A binder for the ribosomal silencing factor RsfS from Bacteroidota faces a mixed chemical problem. The site combines exposed aromatic and aliphatic side chains, which offer greasy surface to bury, with acids and loop backbone, which need polar partners once water is displaced. Every structure and every effect on binding described here is computed from a model of the interface, not measured.

The target sequence is: MTGIDLWEFHVAVKNHDIHMNSEALSNIVVKGMQERKAQDITILDLTAVKNAVADYFVICSATSDTQADSISESIEKFVHKEANEKPWMTEGKNNKEWILIDFANVVAHVFKNDKRDHYNLESLWGDAKIIEVESV

The starting design, an 80-residue minibinder, is: MTEEEREERREELLEELQDTLNTIETAEEKAADLMKKLQAEDQDPEDSKYYVPIAALVLFIKRDNKIAAILIEELKELAQ

The binder lays its second helix across the target's strands, while its first helix and the connecting loop meet the edges of the site. Each mutant is made from the best design so far and compared with it. Changes always refer to binder residues.

We begin with Lys30Met in the first helix, where lysine hydrogen-bonds to the backbone of target Leu124. The predicted binding is about unchanged, and the starting design stays. Methionine rests against target Leu124 and Trp125, so nonpolar contact apparently makes up for the lost bond.

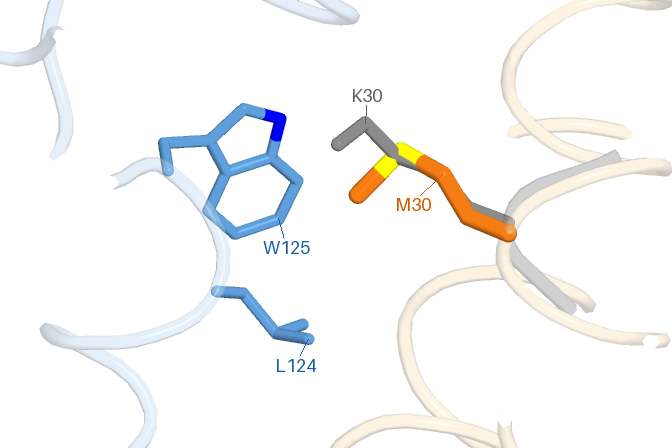
Lys30Met beside target Leu124 and Trp125, with the old side chain gray, the new one orange and target residues blue. Each close-up shows one of several predicted models, with close polar atoms joined by dashes; the text counts only contacts that most of the models share.

Next comes Val52Leu+Leu57Tyr+Glu74Phe, in the second helix. Val52 touches target Trp98, Phe111 and Tyr119, Leu57 touches target Leu124 and Trp125, and Glu74 has no lasting contact. The mutant is predicted to bind neither tighter nor looser and is set aside. The binder shifts, Leu52 loses target Phe111, and Tyr57 meets target Val53 and hydrogen-bonds to Trp125. Gains and losses may cancel.

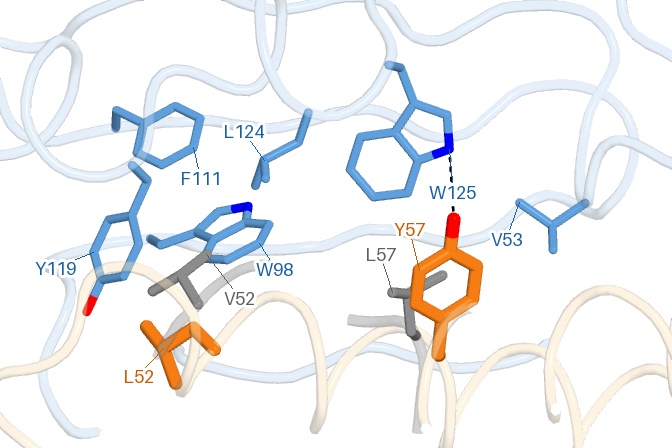
Val52Leu and Leu57Tyr among target Val53, Trp98, Phe111, Tyr119, Leu124 and Trp125.

Lys66Glu reverses a charge farther along the second helix, where lysine makes no steady contact. Predicted binding improves, and this becomes the best design so far. Glu66 hydrogen-bonds to target Trp88, and binder Arg63 gains contact with target Asp102 and Ala104. The likely explanation is that a carboxylate can accept a bond from the indole NH, which lysine cannot.

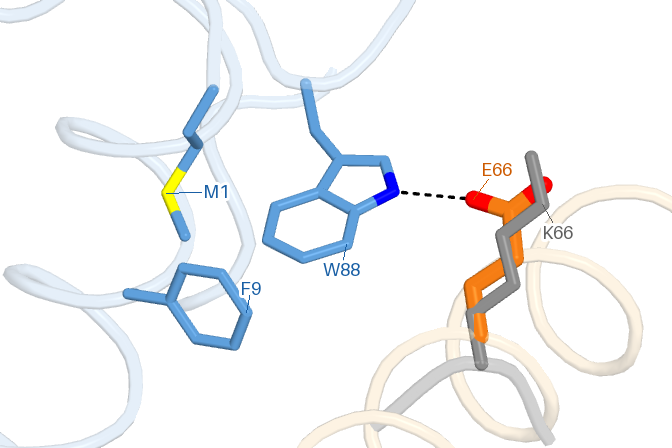
Lys66Glu near target Met1, Phe9 and Trp88.

Ala56Met enlarges a small residue lying against target Trp98 in the middle of the interface. Modelled binding after this change is weaker, so alanine stays. Methionine reaches target Phe57, Trp98, His109, Leu121 and Trp125, but the Glu66 bond and the added Arg63 contacts disappear. Extra bulk here may disturb the fit farther along the helix.

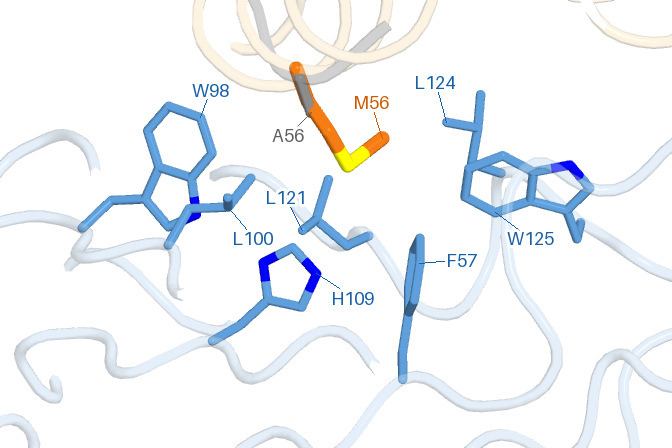
Ala56Met among target Phe57, Trp98, His109, Leu121 and Trp125.

Asp47Glu lengthens a loop residue whose backbone hydrogen-bonds to target His118. In this mutant, the computed hold on the target is essentially unchanged, and aspartate is kept. The bond persists, as is reasonable for one made by the main chain.

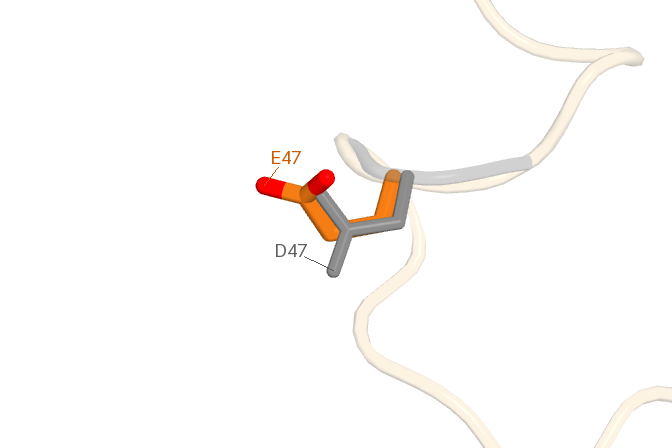
Asp47Glu, with no target residue close enough to be drawn.

Gln43Ile alters a loop residue with no steady target partner. The prediction is for much the same binding, and the change is dropped. Isoleucine finds no partner either, so its hydrophobic surface probably adds nothing to the interface.

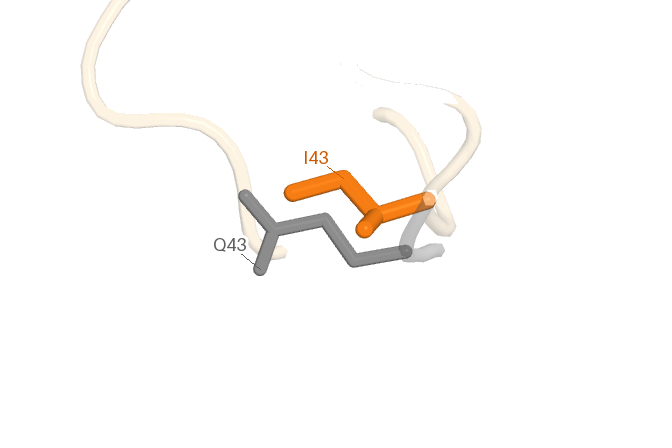
Gln43Ile, with no target residue near enough to show.

Ser48Gln replaces a loop serine that only grazes target His118 and Tyr119. It is predicted to make a looser binder, so serine remains. Glutamine gets no better purchase, while binder Asp47 loses its bond to target His118. The longer side chain may unsettle the loop.

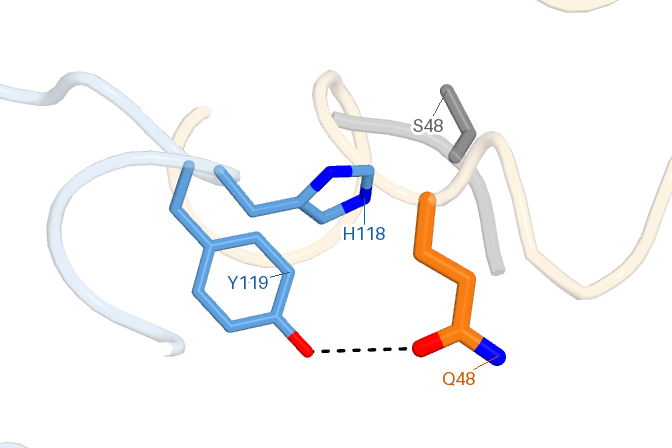
Ser48Gln beside target His118 and Tyr119.

Ala55Asp+Leu59Arg+Ile67Met changes three residues of the second helix, which touch target Trp98, the Met89 and Glu91 pair, and Trp88, respectively. Predicted binding worsens sharply, and none is kept. Arg59 forms a salt bridge with target Glu91, but Asp55 puts a charge against Trp98, Met67 turns to target Phe9 and Val13, and the Glu66 bond is lost. Burying charges may cost more than the bridge repays, though no single change can be blamed.

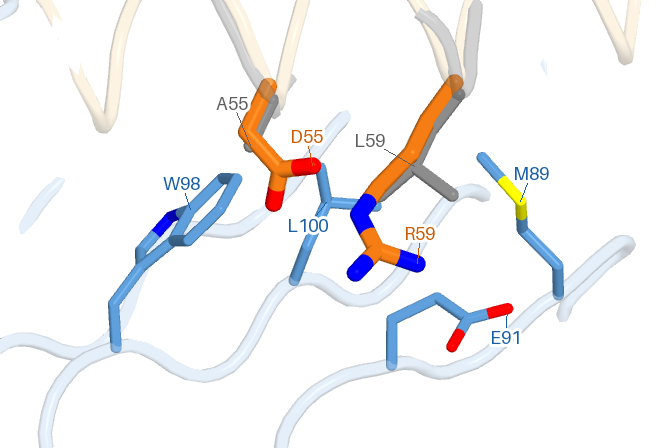
Leu59Arg and Ala55Asp near target Met89, Glu91, Trp98 and Leu100.

Now consider Asn22Asp+Thr23Ile+Phe60Leu. In the first helix, Asn22 brushes target Asn51 and Thr23 touches target Val53. In the second, Phe60 lies against target Val53, Phe57, Leu100 and Val107. Computed binding is stronger, and all three changes join Glu66 in the best design so far. Asp22 remains marginal, Ile23 covers both Asn51 and Val53, and Leu60 trades Leu100 for Asp102. The backbone of binder Glu46 also gains a bond to target Tyr119. A better nonpolar fit around Val53 is plausible, but the credit belongs to the group.

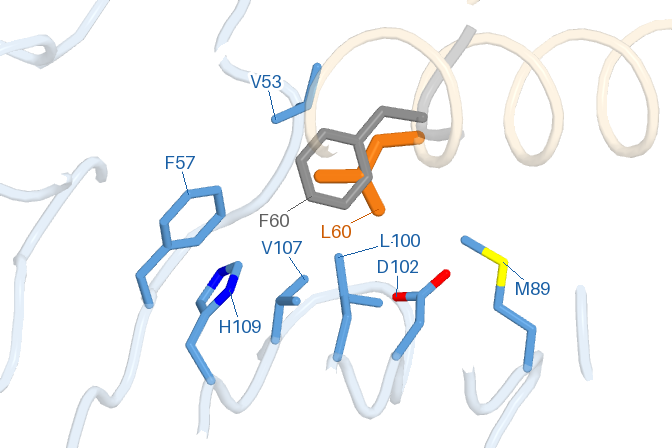
Phe60Leu among target Val53, Phe57, Leu100, Asp102 and Val107.

Ala27Arg+Asp47Pro+Arg63Lys spans both helices and the loop. Ala27 skims target Val53, and Asp47 bonds to target His118. Arg63 forms a salt bridge with target Asp102, bonds to the backbone of Val53 and Ala104, and leans on Trp88. The predicted hold on the target is far weaker, and the mutant is discarded. The model cannot place it reliably, so its contacts are unknown. Proline lacks a backbone NH and lysine has fewer hydrogen-bond donors than arginine, and either could matter, as could the bulk of Arg27.

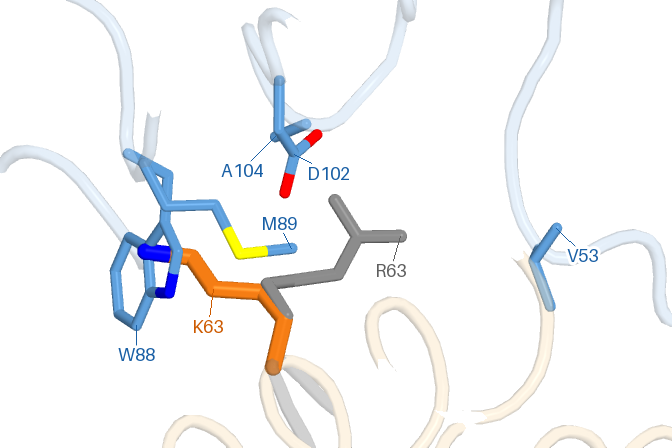
Arg63Lys, laid onto the earlier design's pose, near target Val53, Trp88, Asp102 and Ala104.

Lys30Met+Gln43Ile+Lys49Gln combines two earlier changes with one in the loop. Lys30 now touches target Trp125 as well as bonding to Leu124, Gln43 has no partner, and Lys49 lies against target His118. Predicted binding is about level, so nothing is adopted. Met30 again substitutes nonpolar contact, Ile43 stays free, and Gln49 keeps His118. Neither positive charge seems essential.

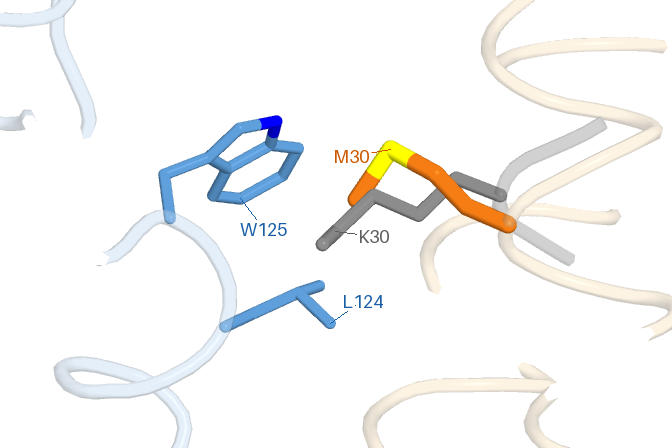
Lys30Met beside target Leu124 and Trp125.

In Glu46His+Arg63Lys+Ile67Phe, the old residues supply the backbone bond to target Tyr119, the polar network around target Asp102, and a glancing contact with target Trp88. This is expected to be a looser binder and is not retained. His46 keeps its bond and Phe67 meets Trp88. Lys63 keeps the salt bridge but loses both bonds to the target backbone, suggesting that charge alone cannot replace arginine's branched group, although the change is not tested alone.

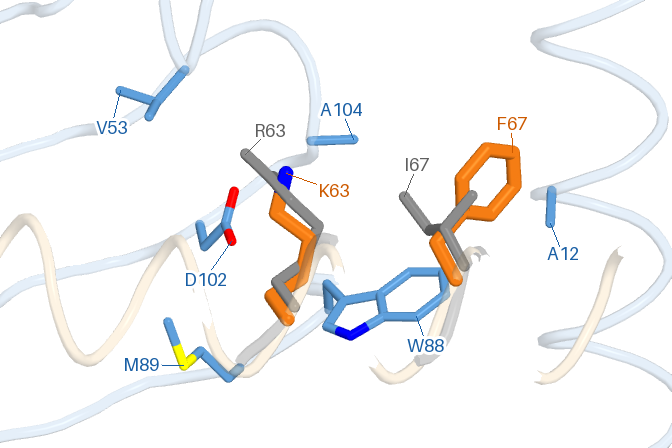
Arg63Lys and Ile67Phe near target Val53, Trp88, Asp102 and Ala104.

Ala56Met returns on the current design, where alanine still touches target Trp98. Predicted binding holds, and alanine is retained. Methionine reaches the same target residues as before, while binder Glu46, Leu57 and Leu60 lose contacts. In both backgrounds, then, the extra bulk seems to be paid for elsewhere, but the contacts do not settle why the cost differs.

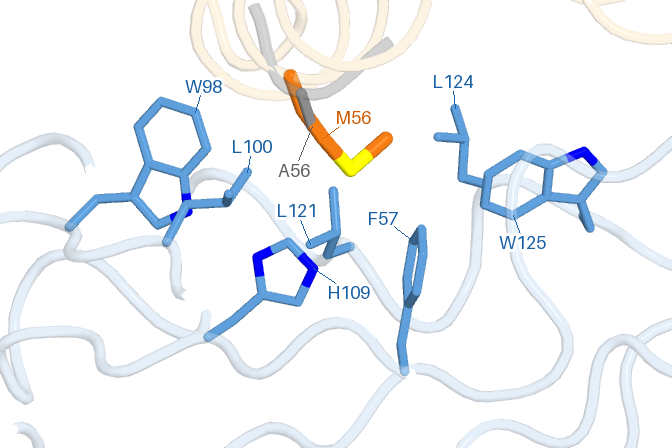
Ala56Met amid target Phe57, Trp98, His109, Leu121 and Trp125.

Ala55Val+Leu57Gly+Leu60Met alters residues touching target Trp98, Trp125 and the patch around Val53 and Phe57, respectively. Modelled binding is much weaker, and the set is rejected. Val55 and Met60 keep most of the old contacts, but Gly57 gives up Trp125, and binder Lys30 loses its bond to target Leu124. Glycine is a plausible culprit, since it removes nonpolar surface and tends to destabilize helices.

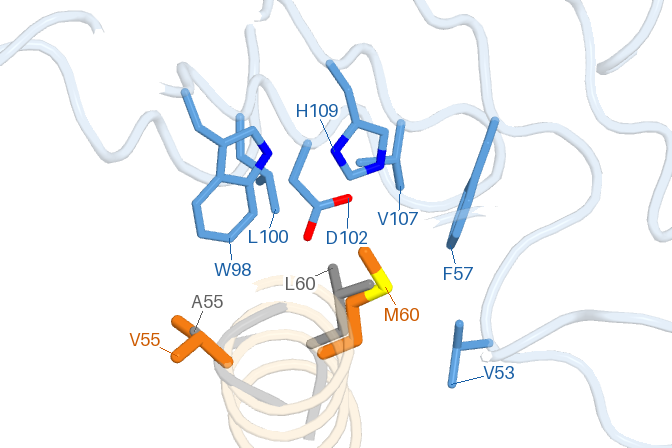
Leu60Met and Ala55Val near target Val53, Phe57, Trp98 and Val107.

Glu46Tyr+Ser48Ala+Ile70Val changes the loop, where Glu46 bonds to target Tyr119 and Ser48 grazes His118 and Tyr119, and trims the helical Ile70, which touches target Phe9. The computed hold is weaker, so the changes are dropped. Val70 still reaches Phe9, but the binder shifts and loses the loop's bonds to Tyr119 and His118. A new backbone bond from binder Lys49 to target Asn120 apparently does not compensate.

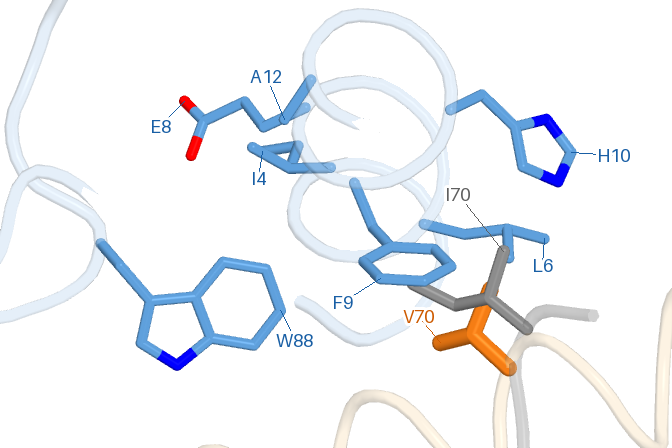
Ile70Val near target Phe9, His10 and Trp88.

Asp47Thr+Val52Phe+Pro53Tyr affects the loop's bond to target His118 and the start of the second helix, where Val52 touches target Trp98, Phe111 and Tyr119, and Pro53 touches target Leu121 and Leu124. The prediction is for greatly weakened binding, and none is carried forward. Both new rings find partners, yet Phe52 loses Tyr119, and the loop loses its bonds to His118 and Tyr119. The rings may crowd the loop away from the target.

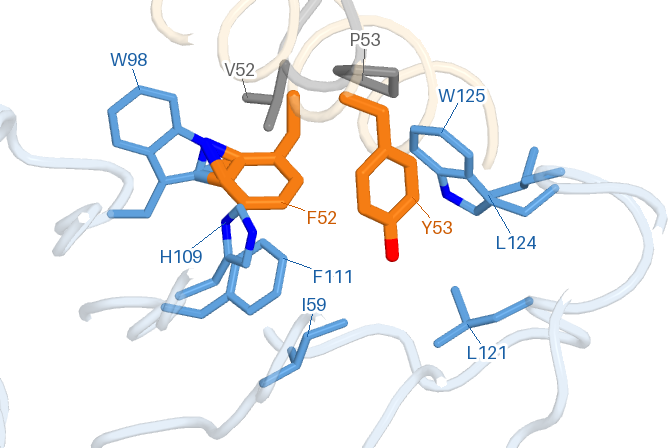
Pro53Tyr and Val52Phe among target Trp98, Phe111, Leu121 and Leu124.

Leu57Trp+Leu59His+Ala69Phe replaces Leu57, against target Trp125, Leu59, against target Met89 and Glu91, and Ala69, which has no steady contact. It is predicted to make a far looser binder and is set aside. Trp57 adds target Val53, His59 hydrogen-bonds to target Glu91 and Asp102, and Phe69 finds no partner. Meanwhile, binder Lys30 and Glu46 lose their bonds. The bulky tryptophan may displace Lys30, or histidine may bury poorly, but these possibilities are not separated.

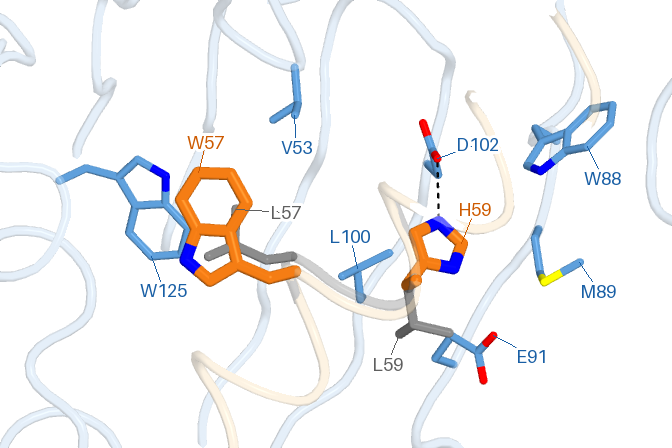
Leu59His and Leu57Trp near target Val53, Met89, Glu91, Asp102 and Trp125.

The best design overall carries Asn22Asp+Thr23Ile+Phe60Leu+Lys66Glu. It has a confidently modelled interface and is predicted to bind far better than the starting design.

Its sequence is: MTEEEREERREELLEELQDTLDIIETAEEKAADLMKKLQAEDQDPEDSKYYVPIAALVLLIKRDNEIAAILIEELKELAQ

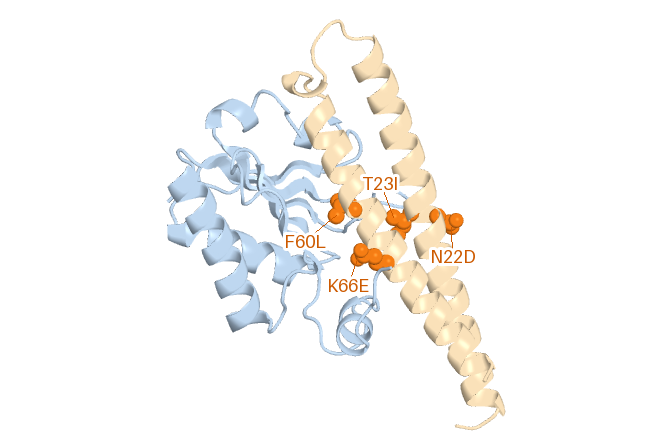
The final complex, with the target pale blue, the binder pale orange and side chains that differ from the start as orange spheres.

For this target, the predictions favor a nonpolar helical face of modest side chains. Binder Val52, Ala55 and Ala56 cover target Trp98, binder Pro53 and Leu57 meet target Leu121, Leu124 and Trp125, and binder Leu59 lies over target Met89. Aliphatic residues at binder positions 23 and 60 flank target Val53.

Around that core, the predictions favor well-placed polar groups: arginine at binder position 63 for target Asp102 and the nearby backbone, glutamate at 66 for target Trp88, and a loop, with serine at 48, whose backbone reaches target His118 and Tyr119. Binder positions 30, 43 and 49 appear tolerant. The predictions discourage extra bulk at 48 or 56 and, less certainly because the changes came in groups, large rings at 52 and 53, charged or polar residues at 55 and 59, and glycine at 57. A new contact seems worth having only if the surrounding interface survives it.